# Shaping a nanobody against a LytTR family regulator

The target, a LytTR family transcriptional regulator from a Chitinophagaceae bacterium, possibly a single domain of it: MQWKEGKEEVRIAHPTDFYPKKMILKQGTRNYLLDTKDIVYCYSQNKVVYIVDANNQKYISDKSLLRLETELDPRSFFKANRTQIINFNFIRSFVTHERSKMKVEMKALAKDQTILISQTRVNAFRQWLYQQL

The starting nanobody: QVQLQESGGGLVQAGGSLRLSCTYSGQTDGTVPMGWFRQAPGKERETVATIATSNGGAQYADAVKGRFTISRDNAKDTVYLEMNSLKPEDTAVYYCASIIYEGGRYYADNWGQGTQVTVSS

Backbone model:
């Protein structure tokens, strides 16, 4: 039967106020206060989650990627794949890559991170991107 | 996999108060945005109030501002709707749902079974 998952579209009257504009990252006794608009991307590597800001500062996150995905404003942030979340406002360019994947270049990217949109996510990425324009 | 169960509905006189609860389960990590919705007989389901993740804000339909308060207690996996100064127009089945963003749009999903609120004059 039905496989439409019972979703109903809803209108959020004030989307900019719906998500937190700041977050606190806790590392032992130290707390980092970040404005979410300054987050360039988040990624998971070897079970550790990192957040990179617009000044190329890298933080170890006490929040999982799943939690970051739910706390960050989805109009600005997109989960590119299982290990990476990117911010629309810091995308420089994107290009088709092997087997209809997409490679994304970020404006303030640390050199060690390649951002790939998997083939199955490319249409969602295009829709998300053009909704911002 | 989120499963939701509403409770707290009932019959109340106009001007009275009720608190609805929505308990969620099946979630593995984090908190998600949630909402309360209602459907009166012969009408479409409408948004009543939404609440963001743990540090975000709440939003309300104009018809309930100042009378209803949405809140959450993540330690109990529960979202509440405190309804004060109830009016006969508030009579409806009240549902909770999680809110997801997909394809540039917001959707309510993982609907509970609903709880009836009846406000008599």
């Amino acid at each position: 039967m039905q496989w439409k998952e019972g979703k109903e579209e809803v209108r959020i009257a004030h989307p900019t106020d719906f998500y937190p504009k700041k977050m606190i990252l806790k590392q032992g006794t130290r707390n980092y206060l970040l404005d979410t608009k300054d987050i360039v991307y988040c990624y998971s590597q070897n079970k550790v989650v990192y957040i990179v800001d617009a000044n190329n500062q890298k933080y170890i996150s006490d929040k999982s990627l799943l939690r970051l995905e739910t706390e960050l404003d989805p109009r600005s942030f997109f989960k590119a794949n299982r290990t990476q979340i990117i911010n629309f406002n810091f995308i420089r360019s994107f290009v088709t890559h092997e087997r209809s994947k997409m490679k994304v270049e970020m404006k303030a990217l640390a050199k060690d991170q390649t951002i790939l949109i998997s083939q199955t996510r490319v249409n969602a990425f295009r829709q998300w991107l053009y909704q911002q324009l | 996999q989120v499963q939701l169960q509403e409770s707290g509905g009932g019959l109340v006189q106009a001007g009275g108060s009720l608190r609805l609860s929505c308990t969620y389960s099946g979630q593995t990590d984090g908190t998600v945005p949630m909402g309360w919705f209602r459907q009166a007989p012969g009408k479409e389901r409408e948004t009543v109030a939404t609440i963001a993740t743990s540090n975000g804000g709440a939003q309300y339909a104009d018809a309930v501002k100042g009378r209803f308060t949405i809140s959450r207690d993540n330690a109990k996996d529960t979202v509440y709707l405190e309804m004060n100064s109830l009016k006969p127009e508030d009579t409806a089945v009240y549902y909770c749902a999680s809110i997801i963003y997909e394809g540039g749009r917001y959707y309510a999903d993982n609907w509970g079974q609903g709880t009836q609120v009846t406000v008599s004059s």

The site combined a charged loop near the target's N terminus (K7, E8, E9), a hydrophobic stretch including V10, I12, F18 and Y19, and helical residues L66, R67, T70 and E71. Both chains are numbered sequentially, without an antibody numbering scheme.

All structures and binding outcomes here were estimated by computation, and none was measured. Each mutant was built on the running best, initially the starting nanobody, and compared with it.

## The CDR1 and CDR2 rim

The first replacement was N55T in CDR2, where the asparagine only grazed target P20. It rendered the binder neither more nor less potent in the prediction and was set aside. Threonine grazed the same proline, so one small polar residue apparently stood in for another.

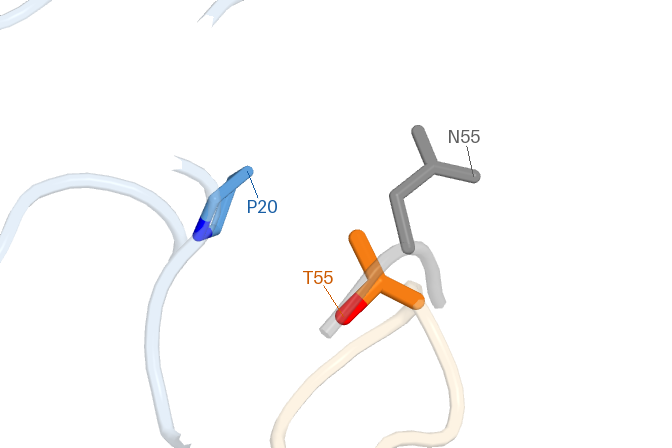
N55T near target P20, with the old side chain in gray, the new one in orange and target residues in blue. Throughout, dashed lines are the polar contacts of just the one model drawn; some don't hold up in repeat predictions, and the text doesn't count them.

G30R put a long, charged side chain in CDR1, where glycine had brushed target R67. The way I see it, this was a predicted non-event for binding, and it was not kept. The arginine lay against target T70, but binder Q59 lost a hydrogen bond to the backbone of target A13, so gains and losses may have cancelled.

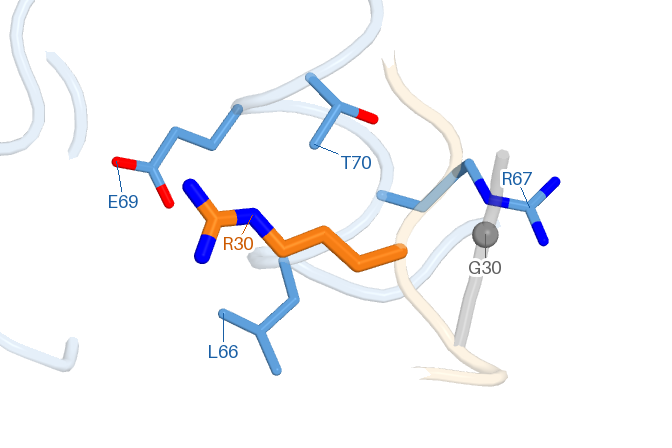
G30R with target L66, R67, E69 and T70.

S54A removed a hydroxyl from a CDR2 serine that had no consistent target contact. When we introduced it, we saw steady predicted binding, and the running best stood. Alanine just reached target P20 and E71, probably too lightly to matter.

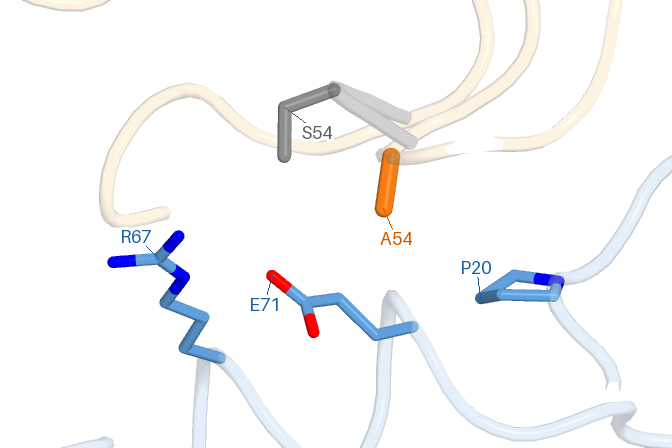
S54A with target P20, R67 and E71.

## CDR3, CDR2 and the target's N-terminal stretch

The next mutant combined S54I, Q59T, G104R and Y106F. Binder S54 had no regular partner, Q59 hydrogen-bonded to the backbone of target A13 and H14, and G104 skimmed target Q131. Y106 paired its backbone with target V10 and leaned on target I12.

The set rendered the binder less potent in the prediction and was dropped. No reliable bound arrangement emerged, so there were no new contacts to interpret and no single replacement to blame.

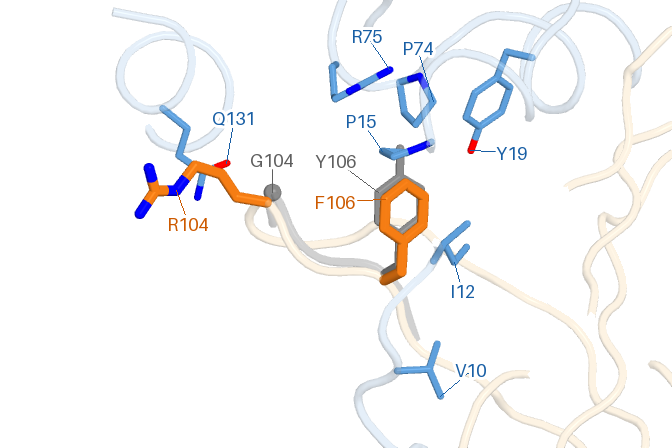
Y106F and G104R with target V10, I12, P15, Y19, P74, R75 and Q131.

G56W, I100W, R105Y and Y106K came next. In the binder, G56 made no lasting contact, I100 rested on target K7, R105 formed a salt bridge with target E9, and Y106 lay against target I12.

I read this mutant as a large predicted loss for binding, and it was discarded. The model could not place the binder with confidence. Added bulk, the missing salt bridge or a lysine beside hydrophobic residues could each have contributed.

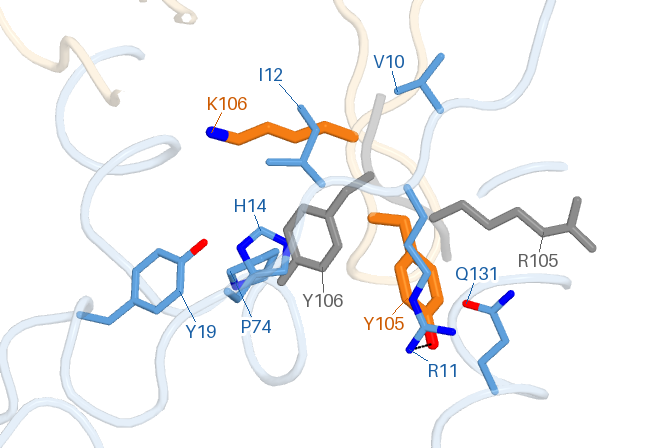
Y106K and R105Y with target V10, R11, I12, H14, Y19, P74 and Q131.

R105H and D109E altered two charged CDR3 residues, the arginine paired with target E9 and the aspartate resting on target K7. On introducing them, we saw modelled binding hold steady, and neither was kept. Histidine hydrogen-bonded to target E9, while glutamate only brushed target G6 and K7. A polar contact seemed an adequate substitute for the salt bridge.

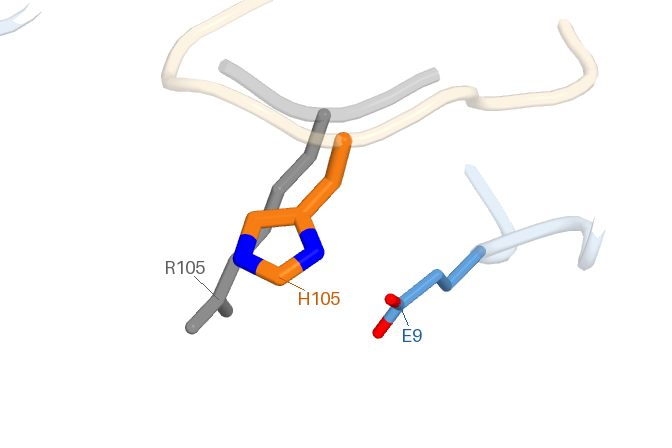
R105H with target E9.

D109N removed the charge from that same aspartate beside target K7. It left the binder's predicted potency about the same and was not adopted. Asparagine kept the contact, suggesting that a negative charge was dispensable here.

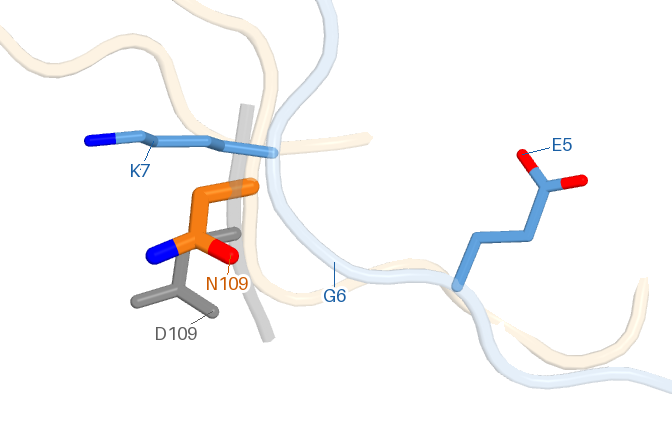
D109N with target E5, G6 and K7.

## Around target F18

T31I and P33A were made together in CDR1, where the threonine grazed target T70 and the proline sat against target F18 and Y19. As I see it, the pair was a large predicted gain for binding, and it became the running best.

Isoleucine still only grazed target T70, and alanine retained the contact with target F18. Their neighbours changed more: binder V32 reached target F18, while binder S54 hydrogen-bonded to that residue's backbone and met target P20. A few contacts elsewhere lapsed. Removing the rigid proline may have let the loops settle differently, but neither replacement was tested alone.

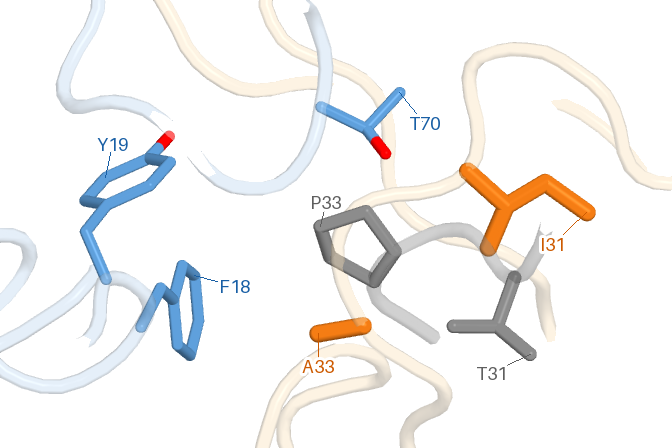
P33A and T31I with target F18, Y19 and T70.

N55T was then tried on this background, where the asparagine lightly touched target D17 and P20. When we introduced it, we saw tighter predicted binding, and it joined the running best.

Threonine hydrogen-bonded to the backbone of target D17 and nestled against target Y19 and P20, although binder S54 lost its hydrogen bond. Threonine's hydroxyl and methyl suit such a mixed surface. Since the same replacement had been neutral earlier, the CDR1 changes probably brought it within useful reach.

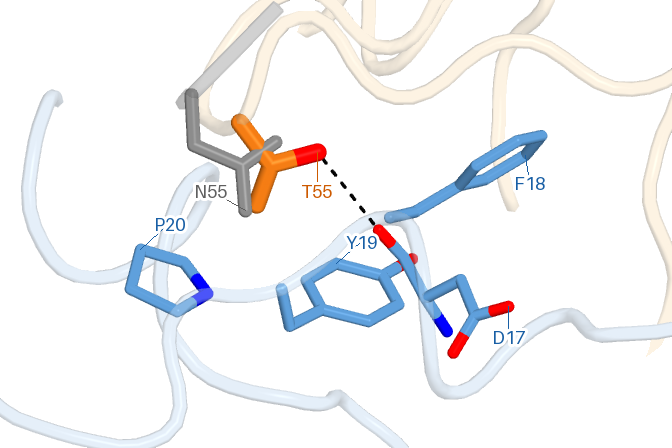
N55T with target D17, F18, Y19 and P20.

## Along the edges of the site

D29Y, I31Q, R105K and Y107R spanned CDR1 and CDR3. Binder D29 touched target L66, I31 skimmed target T70, R105 paired with target E9, and Y107 lay along target K7, E8 and E9.

Together they rendered the binder neither more nor less potent in the model, and were left behind. Each new residue kept its predecessor's partners, which suggested some tolerance at these positions, though opposing effects could have been hidden.

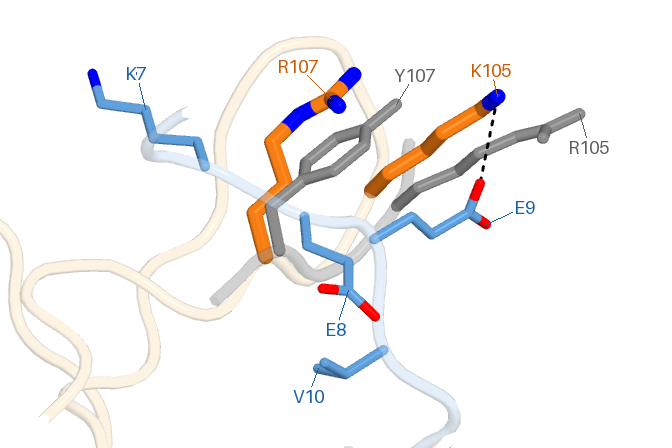
Y107R and R105K with target K7, E8, E9 and V10.

Another mutant carried I31S, S54I, Q59N and G104N. Beforehand, binder I31 brushed target T70, S54 met target P20 and E71, Q59 hydrogen-bonded to the backbone of target H14, and G104 skimmed target Q131. To my eye this was a predicted loss for binding, and the running best stood.

S31 made no consistent contact, I54 kept the serine's partners, and N104 rested on target Q131. N59 lost the hydrogen bond, plausibly because asparagine is shorter than glutamine, and binder Y106 lost one it had by then formed with target Y19. The responsible replacement was not isolated.

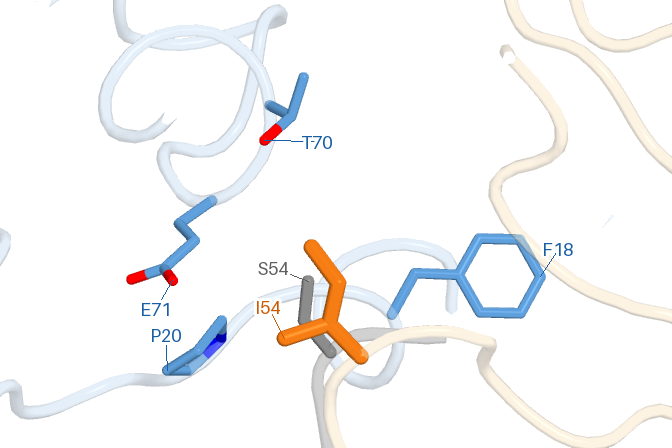
S54I with target F18, P20, T70 and E71.

R105K by itself changed the CDR3 arginine that paired with target E9. With it introduced, we saw steady computed binding, so the arginine stayed. Lysine preserved the salt bridge. Taken with the histidine variant, this suggested that the target's glutamate accepted several kinds of polar partner.

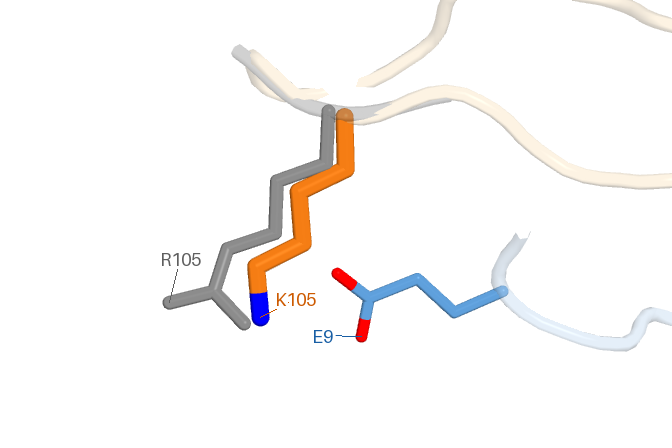
R105K with target E9.

G30R, S54A, G56N and G57A followed as a group. Binder G30 brushed target T70, S54 lay against target P20 and E71, and the two CDR2 glycines had no stable contacts. The group rendered the binder more potent in the prediction and became the running best.

R30 now leaned on target L66, A54 kept the serine's partners, A57 reached target D17, and N56 still had no regular contact. The CDR1 backbone gained hydrogen bonds, from binder D29 to target R67 and T70 and from binder I31 to target R67. Replacing flexible glycines may have steadied the loops. G30R and S54A had each been neutral on the starting design, however, and no member of the group could be credited alone.

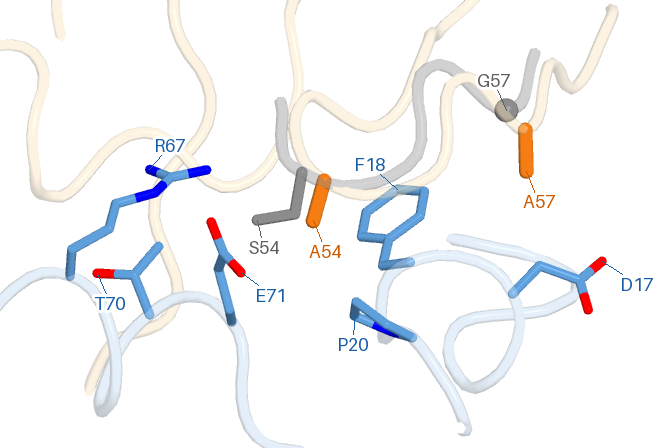
S54A and G57A with target D17, F18, P20, R67, T70 and E71.

## The hydrophobic patch and its borders

Y106L replaced a CDR3 tyrosine that now lay against target I12, P15 and F18, hydrogen-bonded to target Y19, and paired its backbone with target V10. The way I see it, this was a large predicted loss for binding, and the tyrosine stayed.

Leucine kept the backbone pairing and touched target A13 and F18, but lost target I12, P15 and Y19. Contacts of binder D29 and R30 with the target's helix weakened too. The site probably needed tyrosine's broad ring and hydroxyl together, consistent with the poorer predictions for the mutants containing Y106F and Y106K.

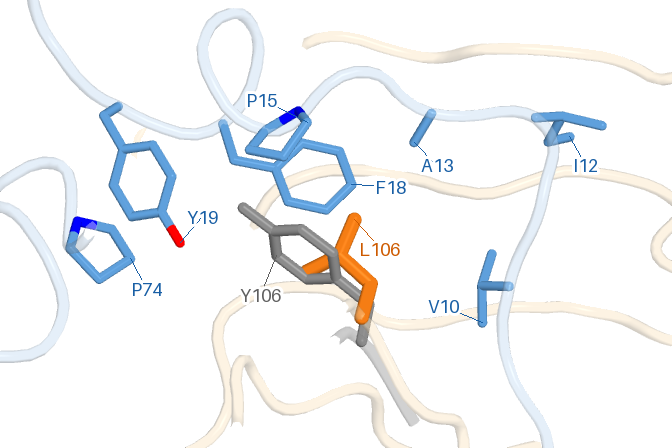
Y106L with target V10, I12, A13, P15, F18, Y19 and P74.

D29Y, V32S, T55A and Q59N were tested together. Binder D29 touched target L66 and made backbone hydrogen bonds to target R67 and T70, while V32 sat against target F18 and T70. T55 hydrogen-bonded to the target backbone at D17, and Q59 did so at A13 and H14.

When we introduced them, we saw far looser predicted binding, and all were discarded. Those hydrogen bonds disappeared, and S32 left target F18 for target Y19. A new salt bridge between binder R30 and target E69 apparently could not compensate, though the loss could not be assigned to any one replacement.

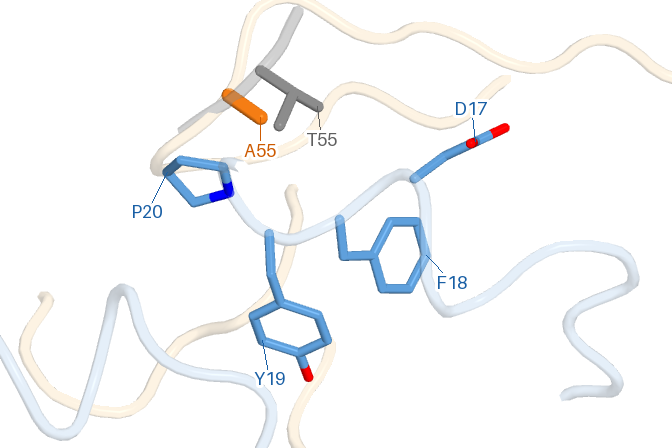
T55A with target D17, F18, Y19 and P20.

T50I and T53M changed CDR2 threonines, the first grazing target I12 and F18 and the second hydrogen-bonding to target R67. They rendered the binder neither more nor less potent in the prediction and were not kept. Isoleucine fitted more closely against target I12 and F18, but methionine lost the hydrogen bond and binder Q59 lost hold of target H14. These effects may have balanced out.

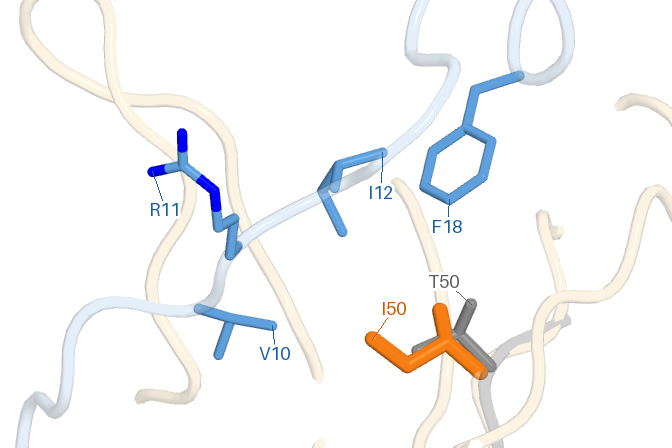
T50I with target V10, R11, I12 and F18.

## What this target wants from a binder

The overall best design carried G30R, T31I, P33A, S54A, N55T, G56N and G57A. It had a confidently modelled interface and was predicted to bind far better than the starting nanobody.

Its sequence: QVQLQESGGGLVQAGGSLRLSCTYSGQTDRIVAMGWFRQAPGKERETVATIATATNAAQYADAVKGRFTISRDNAKDTVYLEMNSLKPEDTAVYYCASIIYEGGRYYADNWGQGTQVTVSS

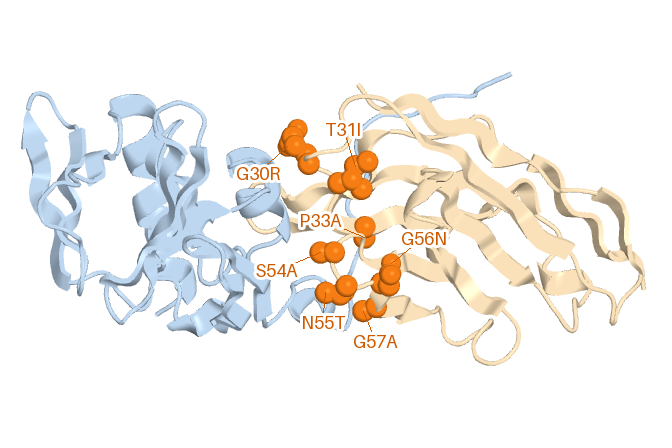
The whole final complex, with the target in pale blue, the binder in pale orange and side chains that differ from the start as orange spheres.

The predictions favored tyrosine at binder position 106, covering target I12, P15 and F18 and hydrogen-bonding to target Y19. Around target F18, they favored compact nonpolar residues such as binder V32 and A33, the latter introduced alongside I31. With that CDR1 in place, threonine at binder 55 suited target D17, Y19 and P20. The best design also kept binder Q59 reaching the target backbone, and its CDR1 backbone bonded to target R67 and T70.

Along the target's charged loop, binder Y106 and A108 paired backbones with target V10 and E8, while binder R45 and E102 formed salt bridges with target E8 and K7. Side chains nearby were more forgiving: arginine, lysine or histidine served at binder 105, and binder 109 needed no charge.

The predictions argued most directly against replacing Y106 with leucine. They also discouraged, with less certainty about the individual causes, combinations that shortened Q59, removed the hydroxyl of T55, made V32 polar or added bulky tryptophans to the binder's loops.